Researcher: The target is a toxin from Thalassotalea, possibly just one domain of it: MANYILSNKADSDLAEIYEYGVLNFGKEQASNYLIGLHDKFELIIQNKFIGLSADEISLGLKRALHNSHVIFYQEQDANILIVRVLRSEMDFERHLY

The starting binder is this nanobody: QVKLEESGGGSVQAGGSLRLSCAASGHISRFNIMGWFRQVPGKEREGVARIGTIDGDTWYADSVRDRFTISQDNAKNTVYLQMNSLKLEDTAIYYCTLRQLFRLSPDQPDEVWGQGTQVTVSS

In silico complex, binder last:
Amino acid sequence: MANYILSNKADSDLAEIYEYGVLNFGKEQASNYLIGLHDKFELIIQNKFIGLSADEISLGLKRALHNSHVIFYQEQDANILIVRVLRSEMDFERHLY
Amino acid sequence: QVKLEESGGGSVQAGGSLRLSCAASGHISRFNIMGWFRQVPGKEREGVARIGTIDGDTWYADSVRDRFTISQDNAKNTVYLQMNSLKLEDTAIYYCTLRQLFRLSPDQPDEVWGQGTQVTVSS
């Protein structure tokens, strides 16, 4: 069974998303959003066709949209590495590194 | 991998105090819950206290509320359980636990347990 693994930077991205959500929408909605992201990561594991190539940014990178965020990930032999979770309007090349 | 190391257990007379520590090492998500369960041999484990480390929210079992206090030092990935006004029924093996919503290491279980530390309260 394949699993996802969250990079350290992606974990920090989620912390920023949570903090923003708490400040703007309250703790319950912020928590539900994170649960939704977890569910999306699981869905990516189950369906290889969800993501689109992001090879123009980095070879082998993929992306999937979730509401106002883009999930950047890499497929590995036994798992999927979640590299970053960034707002859709960000300069992805600057923030991926 | 994530590992937990408990310390601070021991023997104390009823009415006394002990402070347990649990240090976590490895790839730890900021979205984790740390805390303690306790178990008297031959009985089911029961939750004692826990803290959500990103927001500091705490929970306590009714049997320990107002006597035990859980706190954290996020710089050290460590939580503490201050146990005051100890009673004979607090005698148990205390296990530190860590639960993460997100996985940061391959094959990491959703819930990690320490080896346990004995707390013995005598009259």

Where does it sit?

Modeller: Against the target's helices, beside a strand comprising Y4, I5 and L6. CDR1 meets target D11, L14, A15, Y18, E19 and L34, CDR2 reaches Y18 and K27, and CDR3 runs along the strand, with its F102 among helical side chains. Numbering is sequential along each chain, not an antibody scheme. Every structure and binding effect here is computed, not measured.

Researcher: What do D57→Y in CDR2 and S105→R and P106→F in CDR3 do together?

Modeller: The variant comes out far behind the starting design in the prediction. D57 had a salt bridge to target K27, while P106 rested against target I5 and S105 grazed it. With three larger side chains there is no reliable placement, and no single mutation can be blamed.

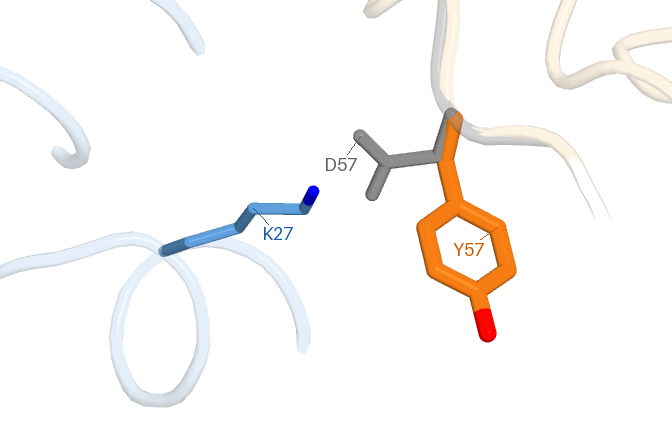
D57→Y laid onto the earlier pose near target K27, with the old side chain gray, the new one orange and target residues blue. Dashes in these pictures mark polar contacts in a single prediction; a bond that most other predictions lack is treated as absent in the text.

Researcher: And L104→M in CDR3?

Modeller: It is far superior by the score and becomes the current lead. Leucine touched target L6; methionine keeps that and adds target D11, although binder R30 loses target A15. A longer, flexible, unbranched chain probably spans strand and helix more easily.

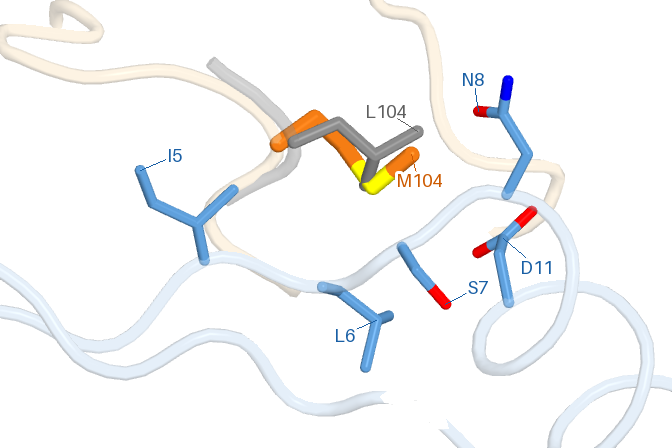
L104→M near target L6 and D11.

Researcher: What about D55→W in CDR2, with M104→W and P106→W?

Modeller: That falls far behind the current lead in the prediction. D55 hydrogen-bonded to target Y18, M104 spanned target L6 and D11, and P106 met target I5. The pose is now uncertain; three tryptophans may be too bulky.

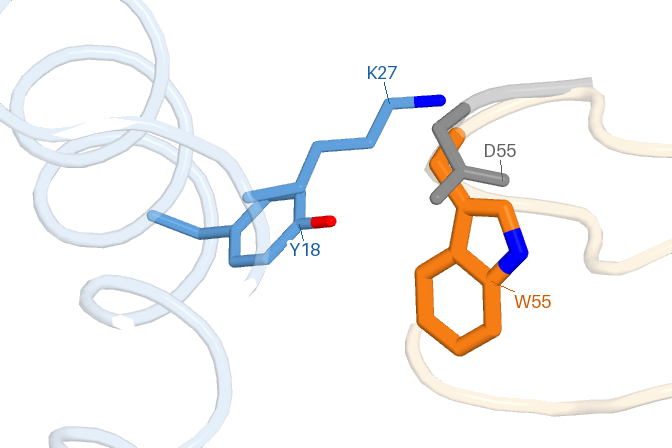
D55→W laid onto the earlier pose near target Y18 and K27.

Researcher: Suppose CDR1 takes S29→Y and F31→N, and CDR3 takes L101→S?

Modeller: By the score, that is far inferior, with no dependable pose. S29 hydrogen-bonded to target D11, F31 covered target L14, A15, Y18 and L34, and L101 was peripheral. Losing the hydrophobic ring could matter, but these effects are not separable.

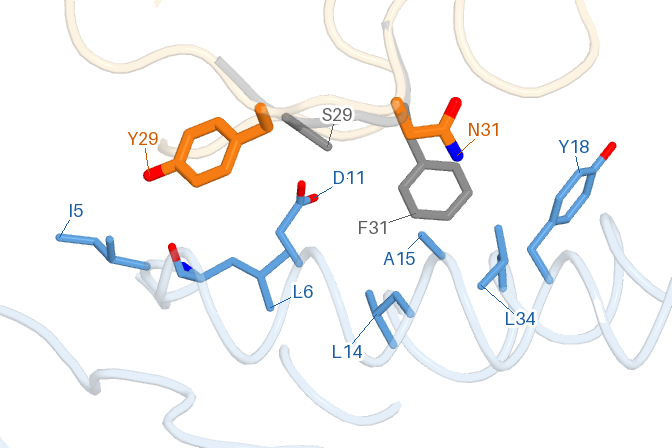
F31→N and S29→Y laid onto the earlier pose near target D11, L14, A15 and Y18.

Researcher: How about D57→R, M104→L and Q108→E?

Modeller: The prediction puts them far behind, and the binder's position is unresolved. Arginine brings a positive charge where aspartate paired with target K27, and leucine undoes the earlier gain. Q108, in CDR3, had no lasting contact.

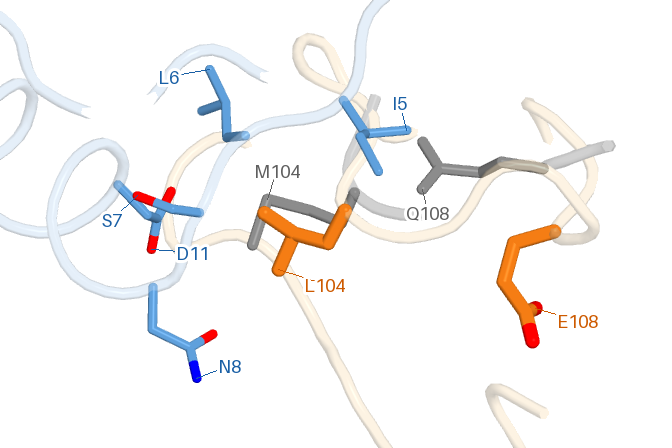
M104→L and Q108→E, with target L6 and D11 drawn.

Researcher: What of H27→R and N32→S in CDR1, plus R103→Y in CDR3?

Modeller: This variant comes out ahead in the prediction and becomes the current lead, keeping M104. Unlike histidine, R27 engages the target, hydrogen-bonding to N8 and the L6 backbone. Y103 gives up target N3 but retains the Y4 contact and the backbone bond to L6. Position 32 stays unengaged. Binder R30 regains target A15, and F102 adds target Y4. Arginine's reach plausibly helps, though the three mutations share the credit.

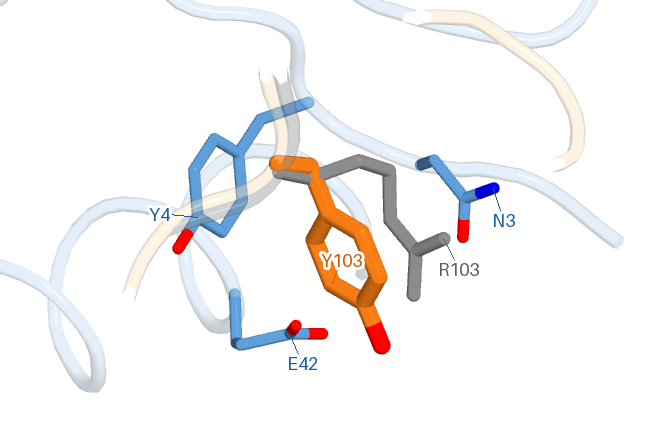
R103→Y near target N3, Y4 and E42.

Researcher: Does F31→Y change anything?

Modeller: It is inferior to the current lead by the score. Tyrosine keeps target Y18 and L34 and hydrogen-bonds to target S31, but loses L14 and A15. Binder L101 gains contacts without making up the difference. The hydroxyl seems to draw the ring away from its nonpolar seat.

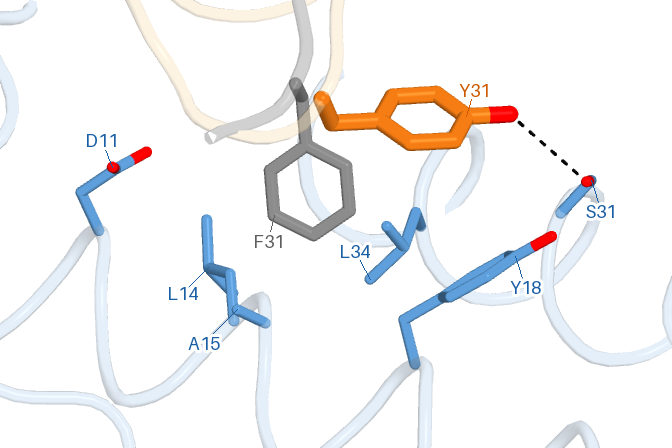
F31→Y among target L14, A15, Y18, S31 and L34.

Researcher: And P106→A?

Modeller: The two are level in the prediction, so proline stays. Alanine trades contact with target I5 for a backbone hydrogen bond to target A2, which binder Y103 now also touches. The proline ring appears dispensable.

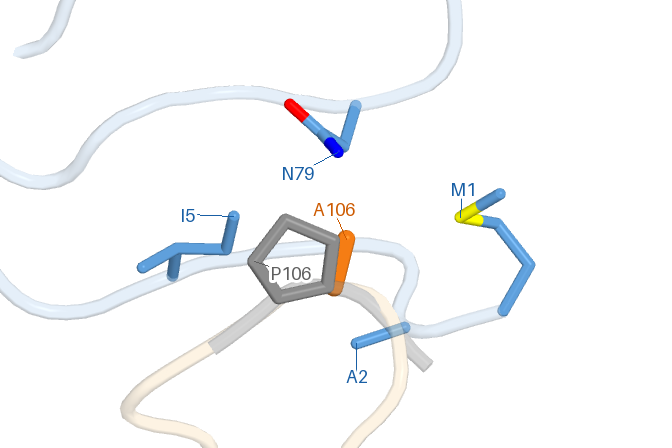
P106→A near target A2 and I5.

Researcher: What happens with D57→P, S105→N and P106→G?

Modeller: They are far inferior by the score, and no trustworthy pose emerges. Proline cannot form the salt bridge to target K27, and the other two alter the stretch beside target I5. Proline may distort CDR2 and glycine loosen CDR3, but neither is isolated.

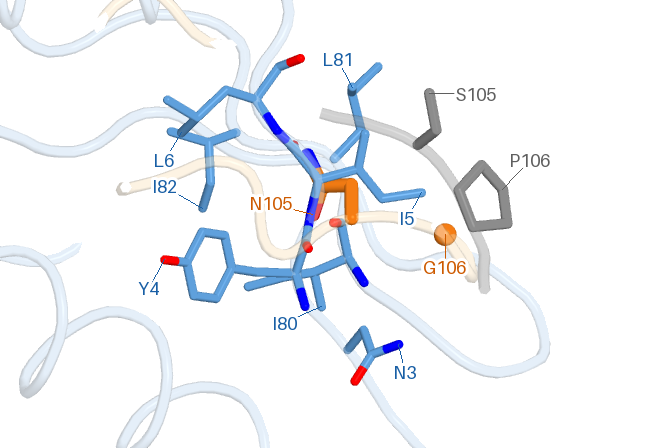
P106→G and S105→N laid onto the earlier pose near target Y4, I5 and L6.

Researcher: How does R30→N fare in CDR1?

Modeller: It ties by the score and is not adopted. Asparagine preserves the backbone bond to target D11 and the A15 contact, and adds a further bond and packing with D11. Arginine's charge seems unnecessary here.

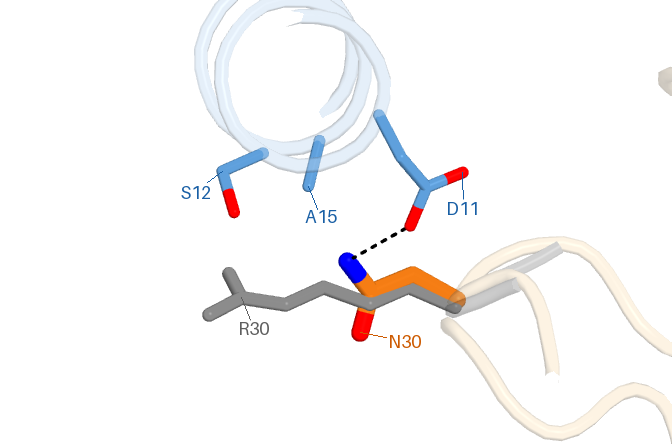
R30→N near target D11, S12 and A15.

Researcher: What about R27→L, I54→W in CDR2, and Y103→D?

Modeller: Together they come out far behind in the prediction. Leucine touches target N8 but cannot make arginine's two hydrogen bonds. Tryptophan keeps target Y18 and loses A15; aspartate keeps the backbone bond to target L6 and loses Y4. Binder F102 also leaves target L34 and H38, and D55 loses its bond to Y18. New R30 contacts with target D11 and S12 apparently cannot offset so much.

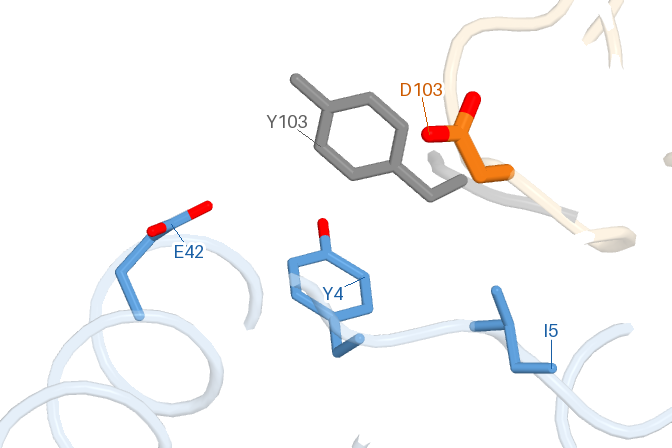
Y103→D near target Y4, I5 and E42.

Researcher: And S29→Q alone?

Modeller: The score makes it far inferior. Serine's hydrogen bond to target D11 disappears, and glutamine finds no stable partner. Binder R27 loses the target L6 backbone, and F31 loses target L14 and A15, despite gains at binder L101. A short side chain probably keeps CDR1 seated.

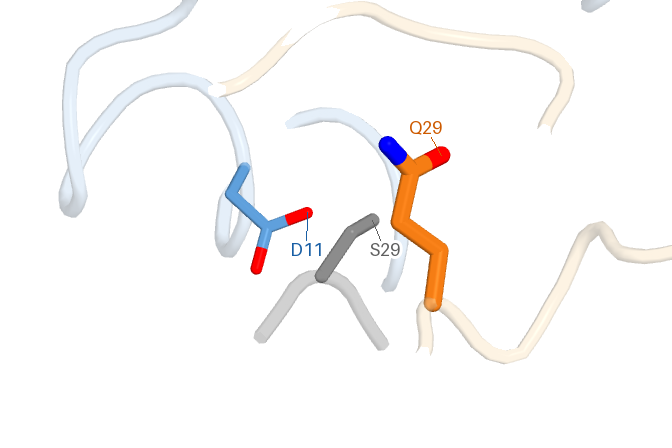
S29→Q near target D11.

Researcher: What does Y103→W do?

Modeller: It finishes about even in the prediction, and tyrosine stays. The larger ring adds target N3 and I5 to Y4 and keeps the L6 backbone bond, but binder F102 loses target F41. Gain and loss may cancel.

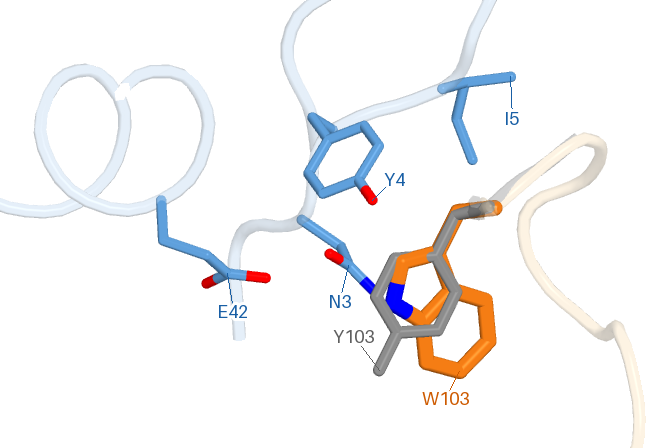
Y103→W near target N3, Y4 and I5.

Researcher: And its neighbour, F102→H?

Modeller: Histidine is far inferior by the score. Phenylalanine nestled among target Y4, L6, L14, L34, H38 and F41; now the binder cannot be placed with confidence. A smaller, polar ring probably suits this largely hydrophobic pocket poorly.

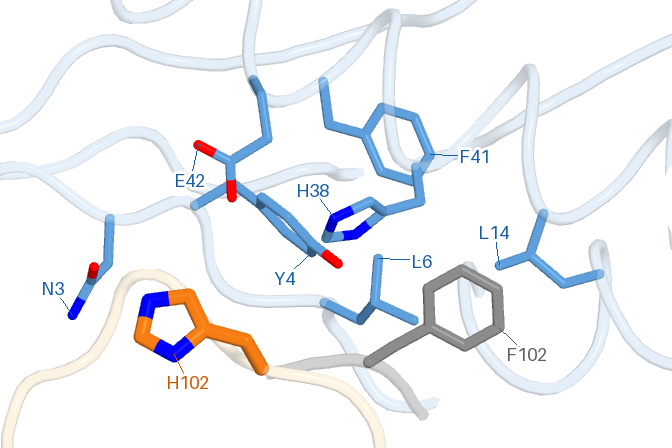
F102→H laid onto the earlier pose near target L6, L14, H38 and F41.

Researcher: Suppose R27→F, R30→N and F102→M are combined?

Modeller: In the prediction, that lands far behind. F27 touches target N8 and D11 without arginine's hydrogen bonds, M102 retains only target L6, and binder F31 loses target Y18. N30 still bonds to target D11 and was neutral alone, so suspicion falls on the other two.

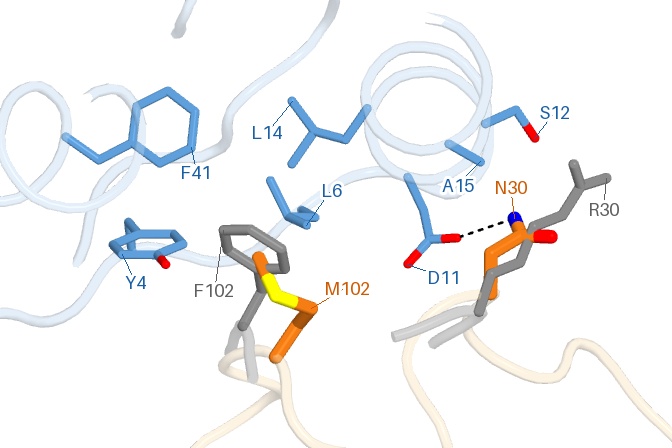
F102→M and R30→N near target L6, D11, L14 and A15.

Researcher: What about D57→E?

Modeller: It is comparable by the score, so aspartate remains. Glutamate maintains the salt bridge to target K27, suggesting that either length of acidic side chain serves.

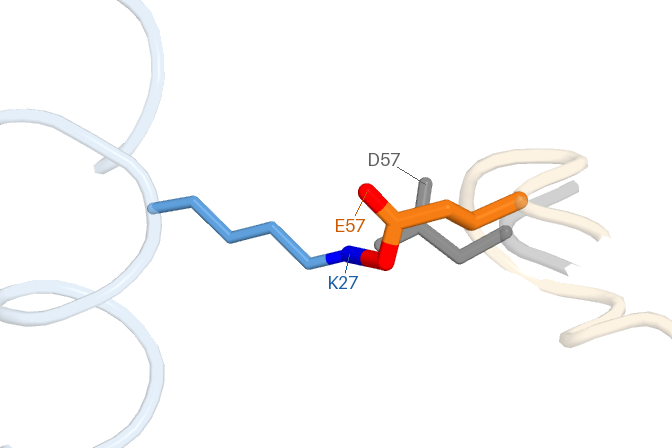
D57→E near target K27.

Researcher: How do R30→K, L101→P and Y103→W fare?

Modeller: They come out far behind in the prediction, with no settled pose. R30 met target D11 and A15, Y103 lay along the strand, and L101 only brushed target Y4 and H38. Tryptophan was tolerated alone. Proline might bend the backbone beside F102, but lysine is not excluded.

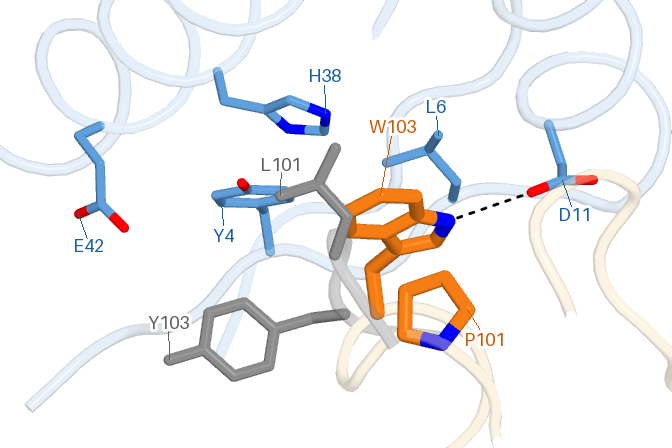
Y103→W and L101→P, with target Y4, L6 and H38 drawn.

Researcher: And I54→S?

Modeller: By the score it is inferior. Isoleucine lay against target A15 and Y18, whereas serine only skims Y18, and binder R30 also loses A15. Serine is probably too small and polar to cover this helix face.

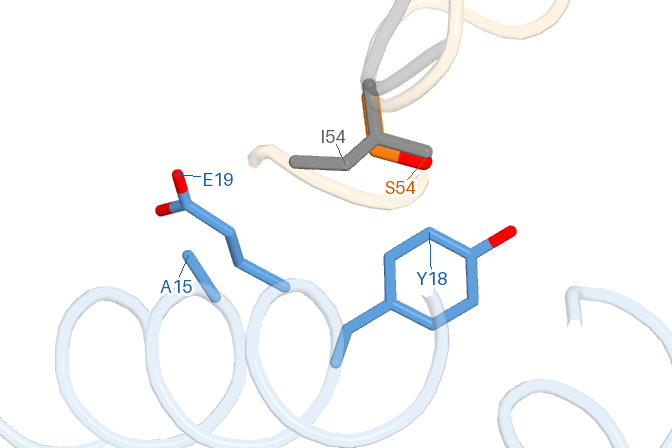
I54→S near target A15, Y18 and E19.

Researcher: What about I54→V, D55→E and F102→L?

Modeller: The prediction leaves this variant far behind. Valine keeps target A15 and Y18. Glutamate keeps the hydrogen bond to Y18, but leans on that ring instead of target K27. L102 holds only target L6, so an underfilled pocket is the likeliest cause, though it is not isolated.

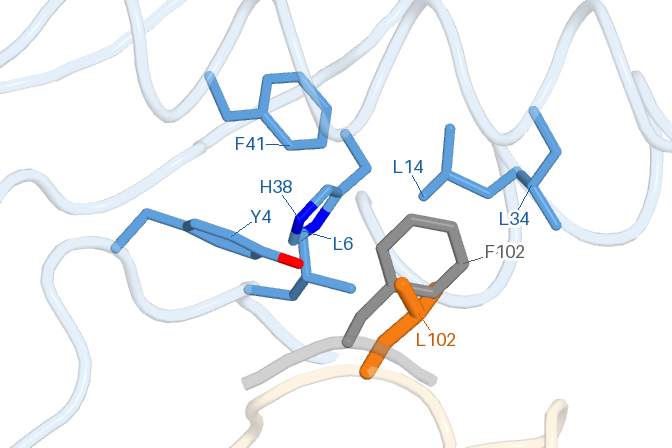
F102→L among target Y4, L6, L14, L34, H38 and F41.

Researcher: Which design is best overall?

Modeller: The current lead, carrying H27→R, N32→S, R103→Y and L104→M. It is far superior to the start by the score, with a confidently predicted interface: QVKLEESGGGSVQAGGSLRLSCAASGRISRFSIMGWFRQVPGKEREGVARIGTIDGDTWYADSVRDRFTISQDNAKNTVYLQMNSLKLEDTAIYYCTLRQLFYMSPDQPDEVWGQGTQVTVSS

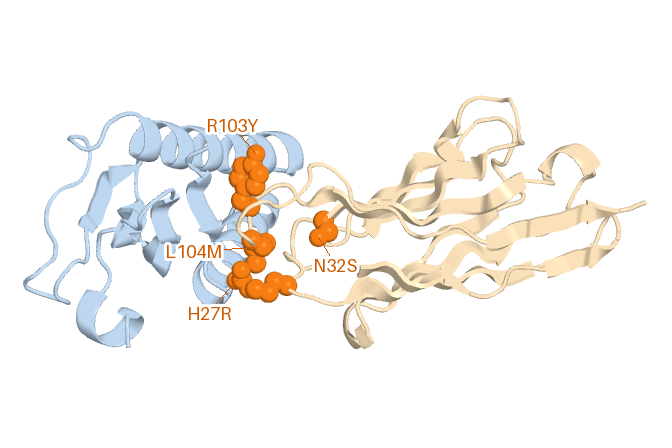
The final complex, with the target pale blue, the binder pale orange and the side chains that differ from the start as orange spheres.

Researcher: So what does this target want from a binder?

Modeller: The predictions favor two phenylalanines: F102 in the pocket around target L6, L14, H38 and F41, and F31 over target L14, A15, Y18 and L34. Flexible M104 links target L6 and D11, and hydrophobic I54 covers target A15 and Y18.

Around these, they favor a small hydrogen-bonding serine at 29 for target D11, and acidic residues at 55 and 57 facing target Y18 and K27. R27, bonding to target L6 and N8, and an aromatic at 103 along the strand are supported as a combination. Binder positions 30, 103 and 106 have some latitude, accepting asparagine, tryptophan and alanine respectively, one at a time.

Avoid adding polarity at 31 or 102, lengthening 29, or putting a small polar residue at 54. Nonaromatic residues at 102 and loss of the acid at 57 also look unfavorable, though that evidence comes only from combined mutations.